The starting design is a 122-residue nanobody that reaches its target, an aminotransferase-like plant mobile domain-containing protein, with all three CDR loops. The target sequence may cover just one domain. Every structure and binding effect here is a prediction from computer-built interfaces, with nothing measured.

Target: MNIFYLDKDPKTCAEMHLDKHVVKMIIEYGQLMSTAHRLLDGQMYIDKTANGRSIKRWRVGDDLEDILMKASHINHPSAIWTRANRQNYIWLYRMWAYLCKEYTYRYGKIHSVETRLYQALYLPPLNIVDGQFYPPTPAMPDDCKIQNNSLASYHKYYIEHKKHFAKWTKRDVPLWFTEGLNTHNANL

Starting nanobody: QVQLQESGGGLVQAGGSLRLSCAASGTSVIRIIEGWYRQAPGKERELVASIDIQGFTEYADSVKGRFTISRDNAKNTVYLQMNSLKPEDTAVYYCAVEVRRGSRRVPVYTYWGQGTQVTVSS

Here is the predicted structure of the unmutated complex.
Amino acid sequence: MNIFYLDKDPKTCAEMHLDKHVVKMIIEYGQLMSTAHRLLDGQMYIDKTANGRSIKRWRVGDDLEDILMKASHINHPSAIWTRANRQNYIWLYRMWAYLCKEYTYRYGKIHSVETRLYQALYLPPLNIVDGQFYPPTPAMPDDCKIQNNSLASYHKYYIEHKKHFAKWTKRDVPLWFTEGLNTHNANL
Amino acid sequence: QVQLQESGGGLVQAGGSLRLSCAASGTSVIRIIEGWYRQAPGKERELVASIDIQGFTEYADSVKGRFTISRDNAKNTVYLQMNSLKPEDTAVYYCAVEVRRGSRRVPVYTYWGQGTQVTVSS
Repeated sequence: MNIFYLDKDPKTCAEMHLDKHVVKMIIEYGQLMSTAHRLLDGQMYIDKTANGRSIKRWRVGDDLEDILMKASHINHPSAIWTRANRQNYIWLYRMWAYLCKEYTYRYGKIHSVETRLYQALYLPPLNIVDGQFYPPTPAMPDDCKIQNNSLASYHKYYIEHKKHFAKWTKRDVPLWFTEGLNTHNANL
Repeated sequence: QVQLQESGGGLVQAGGSLRLSCAASGTSVIRIIEGWYRQAPGKERELVASIDIQGFTEYADSVKGRFTISRDNAKNTVYLQMNSLKPEDTAVYYCAVEVRRGSRRVPVYTYWGQGTQVTVSS
């Protein structure tokens, strides 16, 4: 559950997602934003899992109830970051919207999560506080975390942990990935 | 209550440039869409340019490539940079802000500025 902060610009960031992440992260970013809406604008209640365990859920009680994904991973650093302030949410939505366009460009079809959530997530939660944007909190393994540098942390994560399946259909490989991979290989 | 203060209008020669500003003041509200409209004598008010909460822009076909909308969230100000002005751009230009109030499904309310005259001479 990472927000892959590959560039400061949300469009460029989306274009730099490797192929498998374009597919997967449309779902996970939609989940992060759905969770923000449910936690900030909804009401908590206790429900049961299929196995009868108690679980916390949040209902919004309006026409978005059956459209938003259920709240999940509420204490995860990416989920906390997404609902921390309005500018963080808006940045993620804009990047996610470009990622949906990127999916259509690379795969020739419209992602079902885009169809479900595009309009529902457009406005931030009503109760989200205002604030200044800050880079997504690193949530990758600690060996990739560079202090106070989300961008470098996520570049390192791509180079060191994702290199064996990283592909960019219809896009150039990001220069930082090619150069970083060359440096990494030279040090082996 | 949102109050809008427009500035930057005036008289300019064809081919010239102007920059309109619209400063918003009042209580903290979520601004969904901010934009510029214009109305020439005997014509209906038309959208010139808008920028939404996500930063997506829309332009009238007649101004594409010549006008640029931008905003400074820290100053609560939206700008319209008007380049390569033509006599047909002569109009009163209005700033408009659409806001969300109350619940998540509240109607959008539009606030309007009083307008600023832009006159482009040949």

Numbering runs sequentially along each chain, not by an antibody scheme. In CDR1, Ile30 rests against target Arg86 and Ile32 against Leu123. In CDR2, Asp52, Ile53 and Gln54 gather around target Tyr122, with Phe56 against Tyr98. In CDR3, Arg100 lies along the target loop from Leu123 to Leu126, while Arg104 hydrogen-bonds to His37 and forms salt bridges with Asp41 and Asp62. This design is the first running best.

The mutant I32L+S103Y is a poorer predicted binder. Ile32 was touching target Leu123, and Ser103 only grazed Leu126. One mutation moves a side-chain branch and the other adds a large ring, but the mutant has no reliable placement, so neither can be singled out.

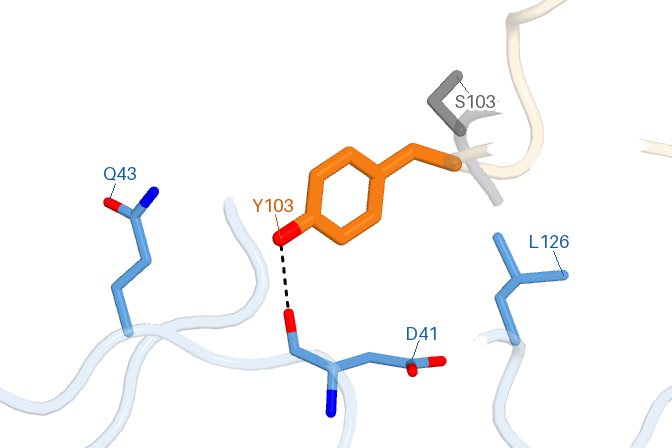
S103Y near target Asp41, Gln43 and Leu126, with the old side chain in gray, the new one in orange and target residues in blue. Throughout, dashed lines are the polar contacts of just the one model drawn; the description keeps to bonds found in a majority of the models.

R31P leaves the modelled interaction about the same. Neither arginine nor proline at this CDR1 position makes lasting contact with the target, which probably explains the indifference. Arg31 stays.

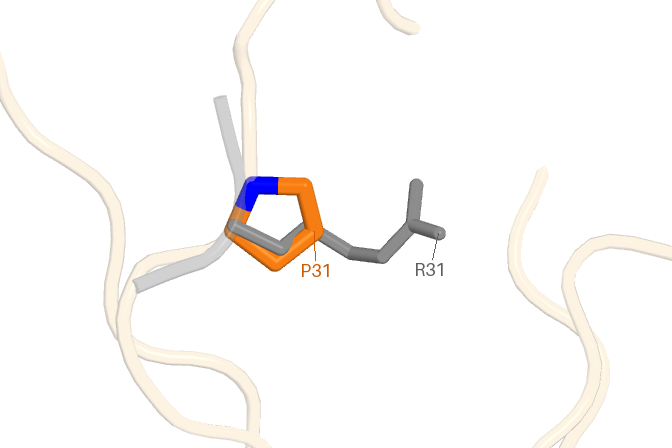
R31P, with no target residue near enough to draw.

With I30A+I32Q, the modelled interaction gets much weaker. Alanine shortens the side chain that met target Arg86, and glutamine puts a polar amide where isoleucine met Leu123. Lost hydrophobic contact is a plausible cause, though the mutant's position is uncertain and the two effects cannot be separated.

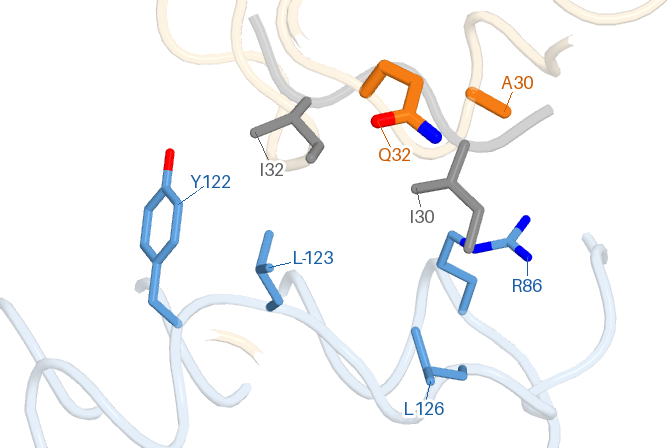
I30A+I32Q with target Arg86, Tyr122, Leu123 and Leu126.

D52S+G55K makes a poorer predicted binder. Asp52 was hydrogen-bonded to target Tyr122, and Gly55 just brushed Arg94. Serine may be too short to keep that bond, and lysine may bring positive charge too near the arginine. Without a dependable model of the complex, both remain guesses.

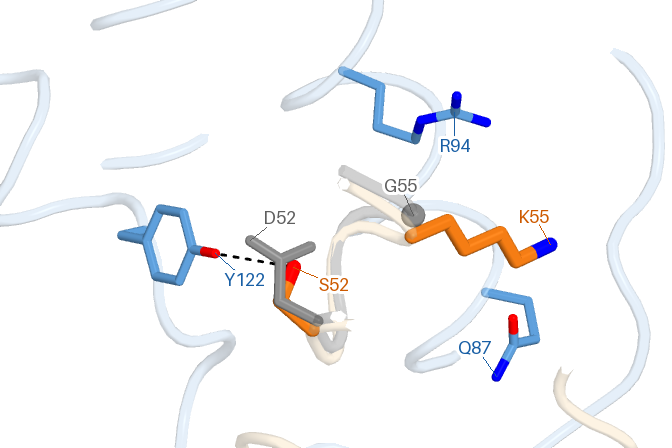
D52S+G55K with target Gln87, Arg94 and Tyr122.

I53E+R100Y is a much poorer predicted binder, with no clear placement. Ile53 sat among target Ile90, Tyr122 and Pro124, a greasy setting for a charged glutamate. Arg100 lay against Leu123 and Leu126 and donated a hydrogen bond to the Pro124 backbone, which tyrosine may not reproduce. Either change could be costly.

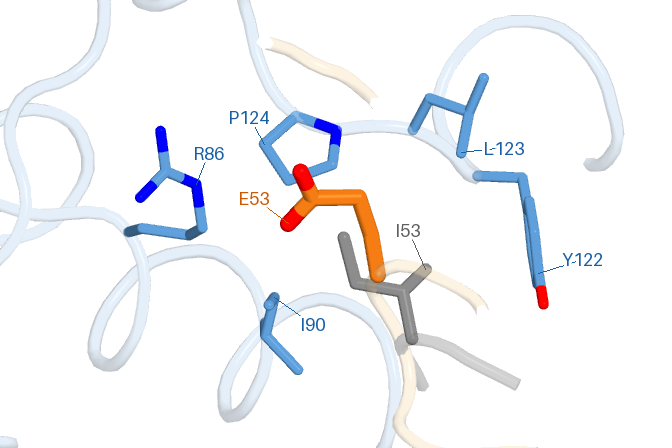
I53E with target Arg86, Ile90, Tyr122, Leu123 and Pro124.

I53F on its own weakens the modelled interaction. Phenylalanine is hydrophobic too, yet the mutant does not settle convincingly on the target. The space between target Ile90, Tyr122 and Pro124 may suit a compact, branched side chain better than a broad ring.

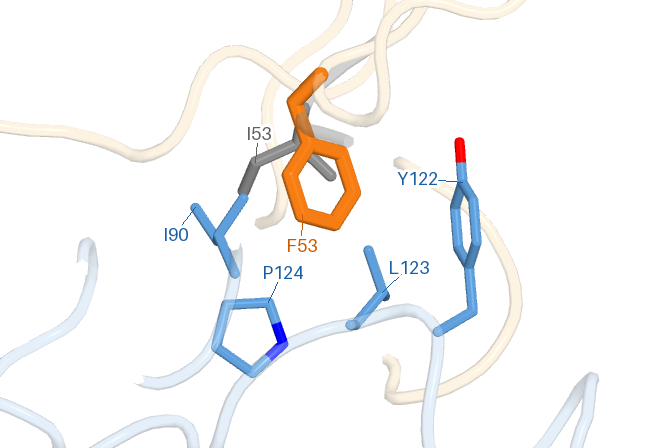
I53F with target Ile90, Tyr122, Leu123 and Pro124.

G102S+S103Y is a much better predicted binder and becomes the running best. Both original CDR3 residues only skimmed target Leu126. Ser102 has no regular partner, but Tyr103 lies against Leu123 and Leu126 and hydrogen-bonds to the Pro124 backbone. Tyrosine suits such a loop, offering a ring for the leucines and a hydroxyl for exposed backbone. Still, the gain belongs to the pair, and S103Y fared differently alongside I32L.

The nanobody also shifts. Ile30 leaves target Arg86, Ile32 picks up Tyr122, Ile53 trades Ile90 and Tyr122 for Leu123, and Gln54 meets Ile90. Both mutations carry forward.

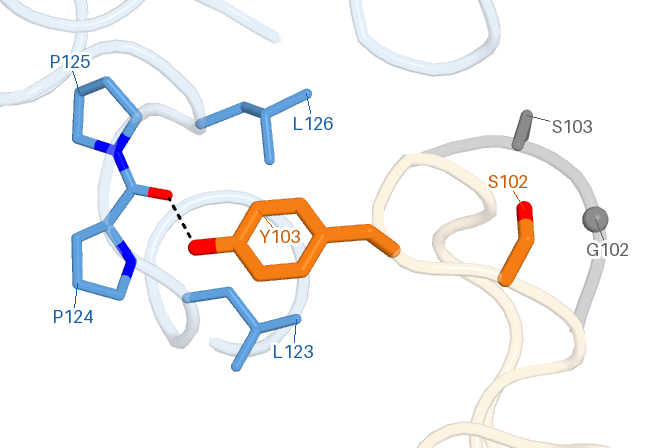
G102S+S103Y with target Leu123, Pro124, Pro125 and Leu126, the earlier binder superimposed on the mutant's pose.

F56G makes the modelled interaction much weaker than in the new running best. In the shifted arrangement, Phe56 leans on target Ile90 and Arg94. Glycine removes the ring and loosens the backbone, and the mutant's position becomes uncertain. That suggests the ring helps hold CDR2 against this helical surface.

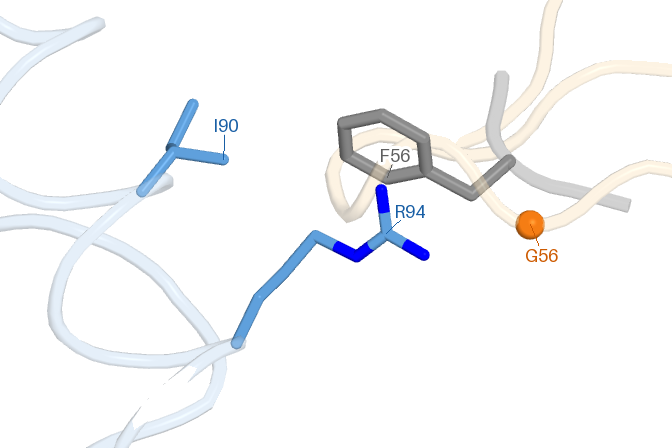
F56G with target Ile90 and Arg94.

R105I is a poorer predicted binder. Arg105 of CDR3 formed a salt bridge with target Asp63, which the uncharged isoleucine only brushes. Neighbouring Val106 also loses its backbone hydrogen bond to Asp63, so the salt bridge may help position this stretch of the loop.

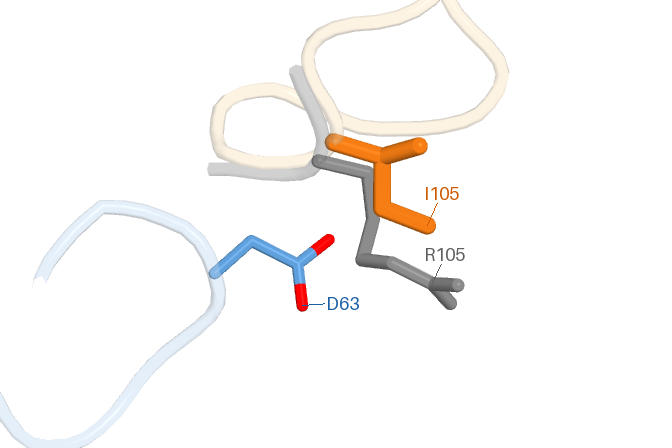
R105I with target Asp63.

With R100V, the modelled interaction weakens sharply. In the running best, Arg100 touches target Leu123 and hydrogen-bonds to the backbone of Gln119. Valine is much shorter and has no side-chain donor. No trustworthy placement emerges, but the position appears to need arginine's reach and polar tip.

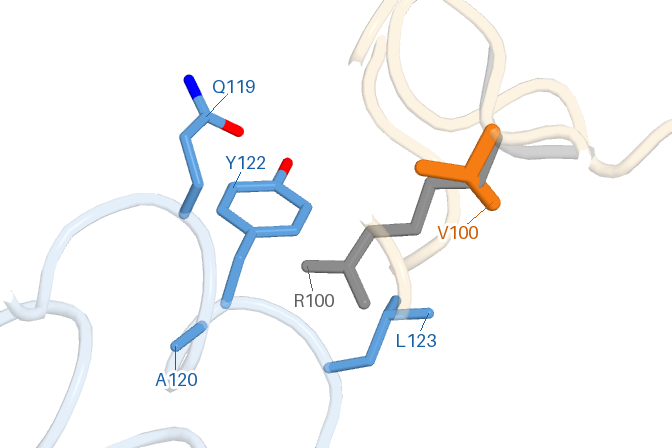
R100V superimposed on the earlier pose, with target Gln119, Ala120, Tyr122 and Leu123.

F56R+R105L is a far poorer predicted binder. It replaces the ring beside target Ile90 and Arg94 with a positive charge that Arg94 could repel, and it removes the charge that paired with Asp63. The complex is poorly defined, and since each position has already proved sensitive alone, both mutations may contribute.

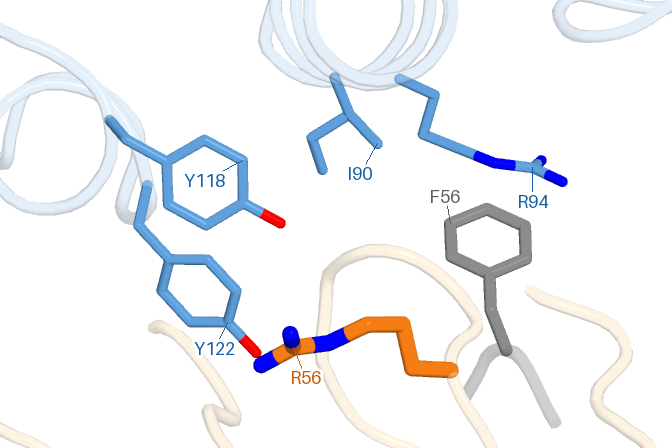
F56R with target Ile90, Arg94, Tyr118 and Tyr122.

The modelled interaction gets weaker with D52W. Aspartate's hydrogen bond to target Tyr122 gives way to tryptophan lying against Tyr93 and Arg94. Elsewhere on the nanobody, Glu98 now hydrogen-bonds to Tyr122 and Val108 touches it. These additions apparently do not repay the loss of a small, well-placed acceptor, though the contacts alone do not show why.

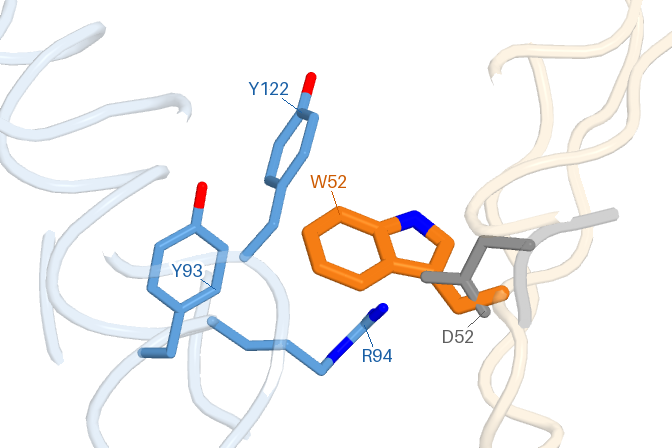
D52W with target Tyr93, Arg94 and Tyr122.

Y103N gives a much poorer predicted binder, whose placement is unresolved. Asparagine can form hydrogen bonds, but it lacks the ring that covered target Leu123 and Leu126, and may be too short to reach the Pro124 backbone.

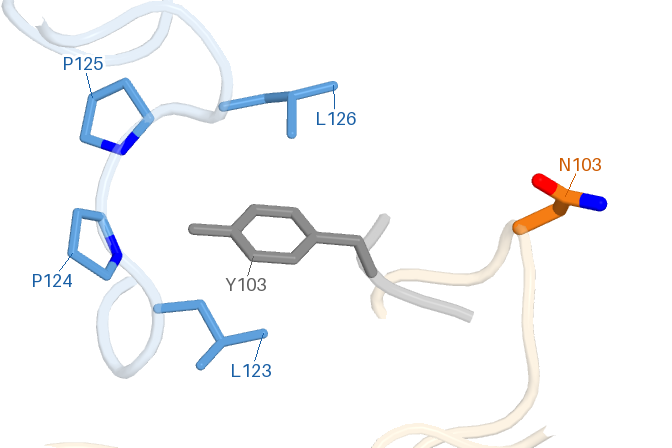
Y103N superimposed on the earlier pose, with target Leu123, Pro124, Pro125 and Leu126.

Y103R also makes the modelled interaction far weaker. Arginine still reaches target Leu123 and Leu126, and Asp52 gains closer contact with Tyr122, but the hydrogen bond to Pro124 disappears. Taken with Y103N, this suggests that neither polarity nor length is enough, and that tyrosine succeeds by combining a flat ring with a suitably placed donor.

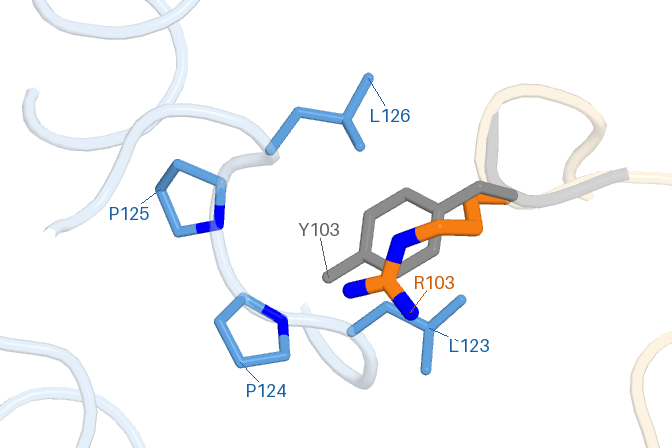
Y103R with target Leu123, Pro124, Pro125 and Leu126.

I33F+F56Y is a much poorer predicted binder. Ile33 had only glancing contact with target Tyr122, and a ring there might disturb CDR1. Tyr56 adds a hydroxyl to the ring that met Ile90 and Arg94. With the mutant's position in doubt, the contacts cannot say which change hurts.

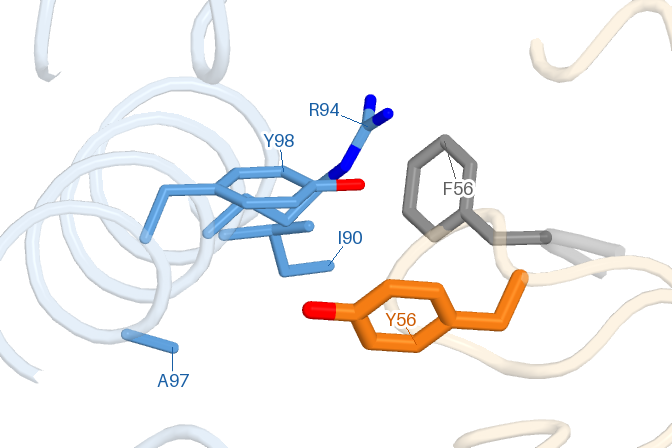
F56Y with target Ile90, Arg94, Ala97 and Tyr98.

With Q54F, the modelled interaction gets stronger. Gln54 was touching only target Ile90, whereas phenylalanine keeps that contact and extends to Tyr122, Leu123 and Pro124. The ring probably fills a hydrophobic patch that the polar amide left underused. This mutant becomes the running best.

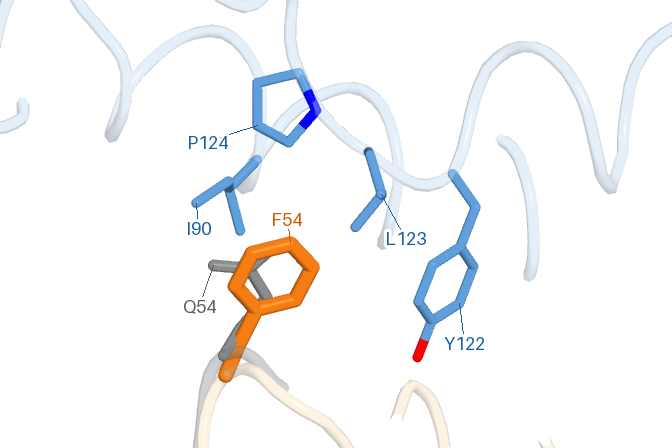
Q54F with target Ile90, Tyr122, Leu123 and Pro124.

I32L, added to that design, is about as good a predicted binder. Leucine meets target Tyr122 and Leu123 just as isoleucine does, so either branching pattern seems acceptable in this setting. Ile32 is kept.

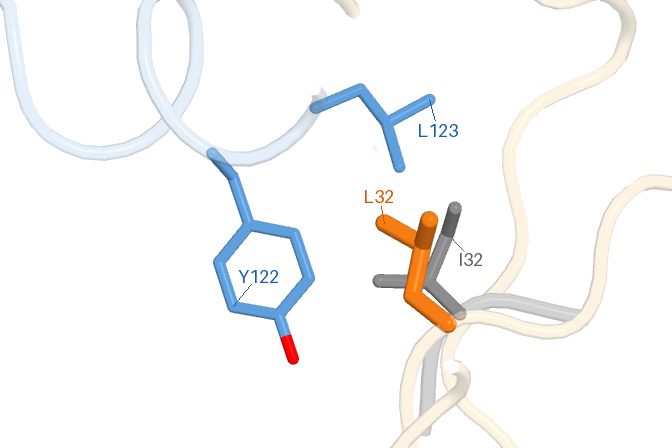
I32L with target Tyr122 and Leu123.

The best design overall carries Q54F+G102S+S103Y. It is a much better predicted binder than the start, and its interface is modelled with confidence.

Final nanobody: QVQLQESGGGLVQAGGSLRLSCAASGTSVIRIIEGWYRQAPGKERELVASIDIFGFTEYADSVKGRFTISRDNAKNTVYLQMNSLKPEDTAVYYCAVEVRRSYRRVPVYTYWGQGTQVTVSS

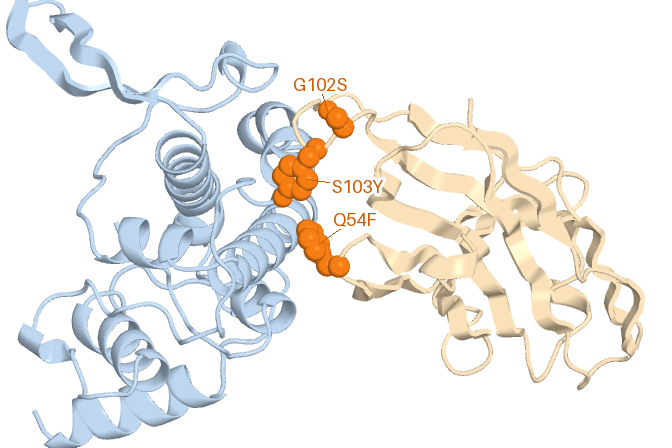
The whole final complex, with the target in pale blue, the nanobody in pale orange and side chains that differ from the start as orange spheres.

The predictions favor a binder that covers the target's hydrophobic surface from Ile90 across Tyr122, Leu123, Pro124 and Leu126. On the nanobody, that means phenylalanine at 54 to span the patch, phenylalanine at 56 against Ile90 and Arg94, and tyrosine at 103 to cover the leucines while bonding to the Pro124 backbone. Branched hydrophobic side chains support them, with isoleucine or leucine at 32 and isoleucine at 53.

Around this patch, the predictions favor matched polar partners: Asp52 for target Tyr122, Arg100 for the Gln119 backbone, and Arg105 for Asp63. Arg104 pairs with target Asp41 and Asp62, and Val106 and Val108 lie near Gln119, although these three were never mutated. The changes to avoid are stripping the ring from 56 or 103, swapping the arginines at 100 or 105 for short hydrophobic residues, and adding bulky rings at 52 or, at least in the starting pose, at 53.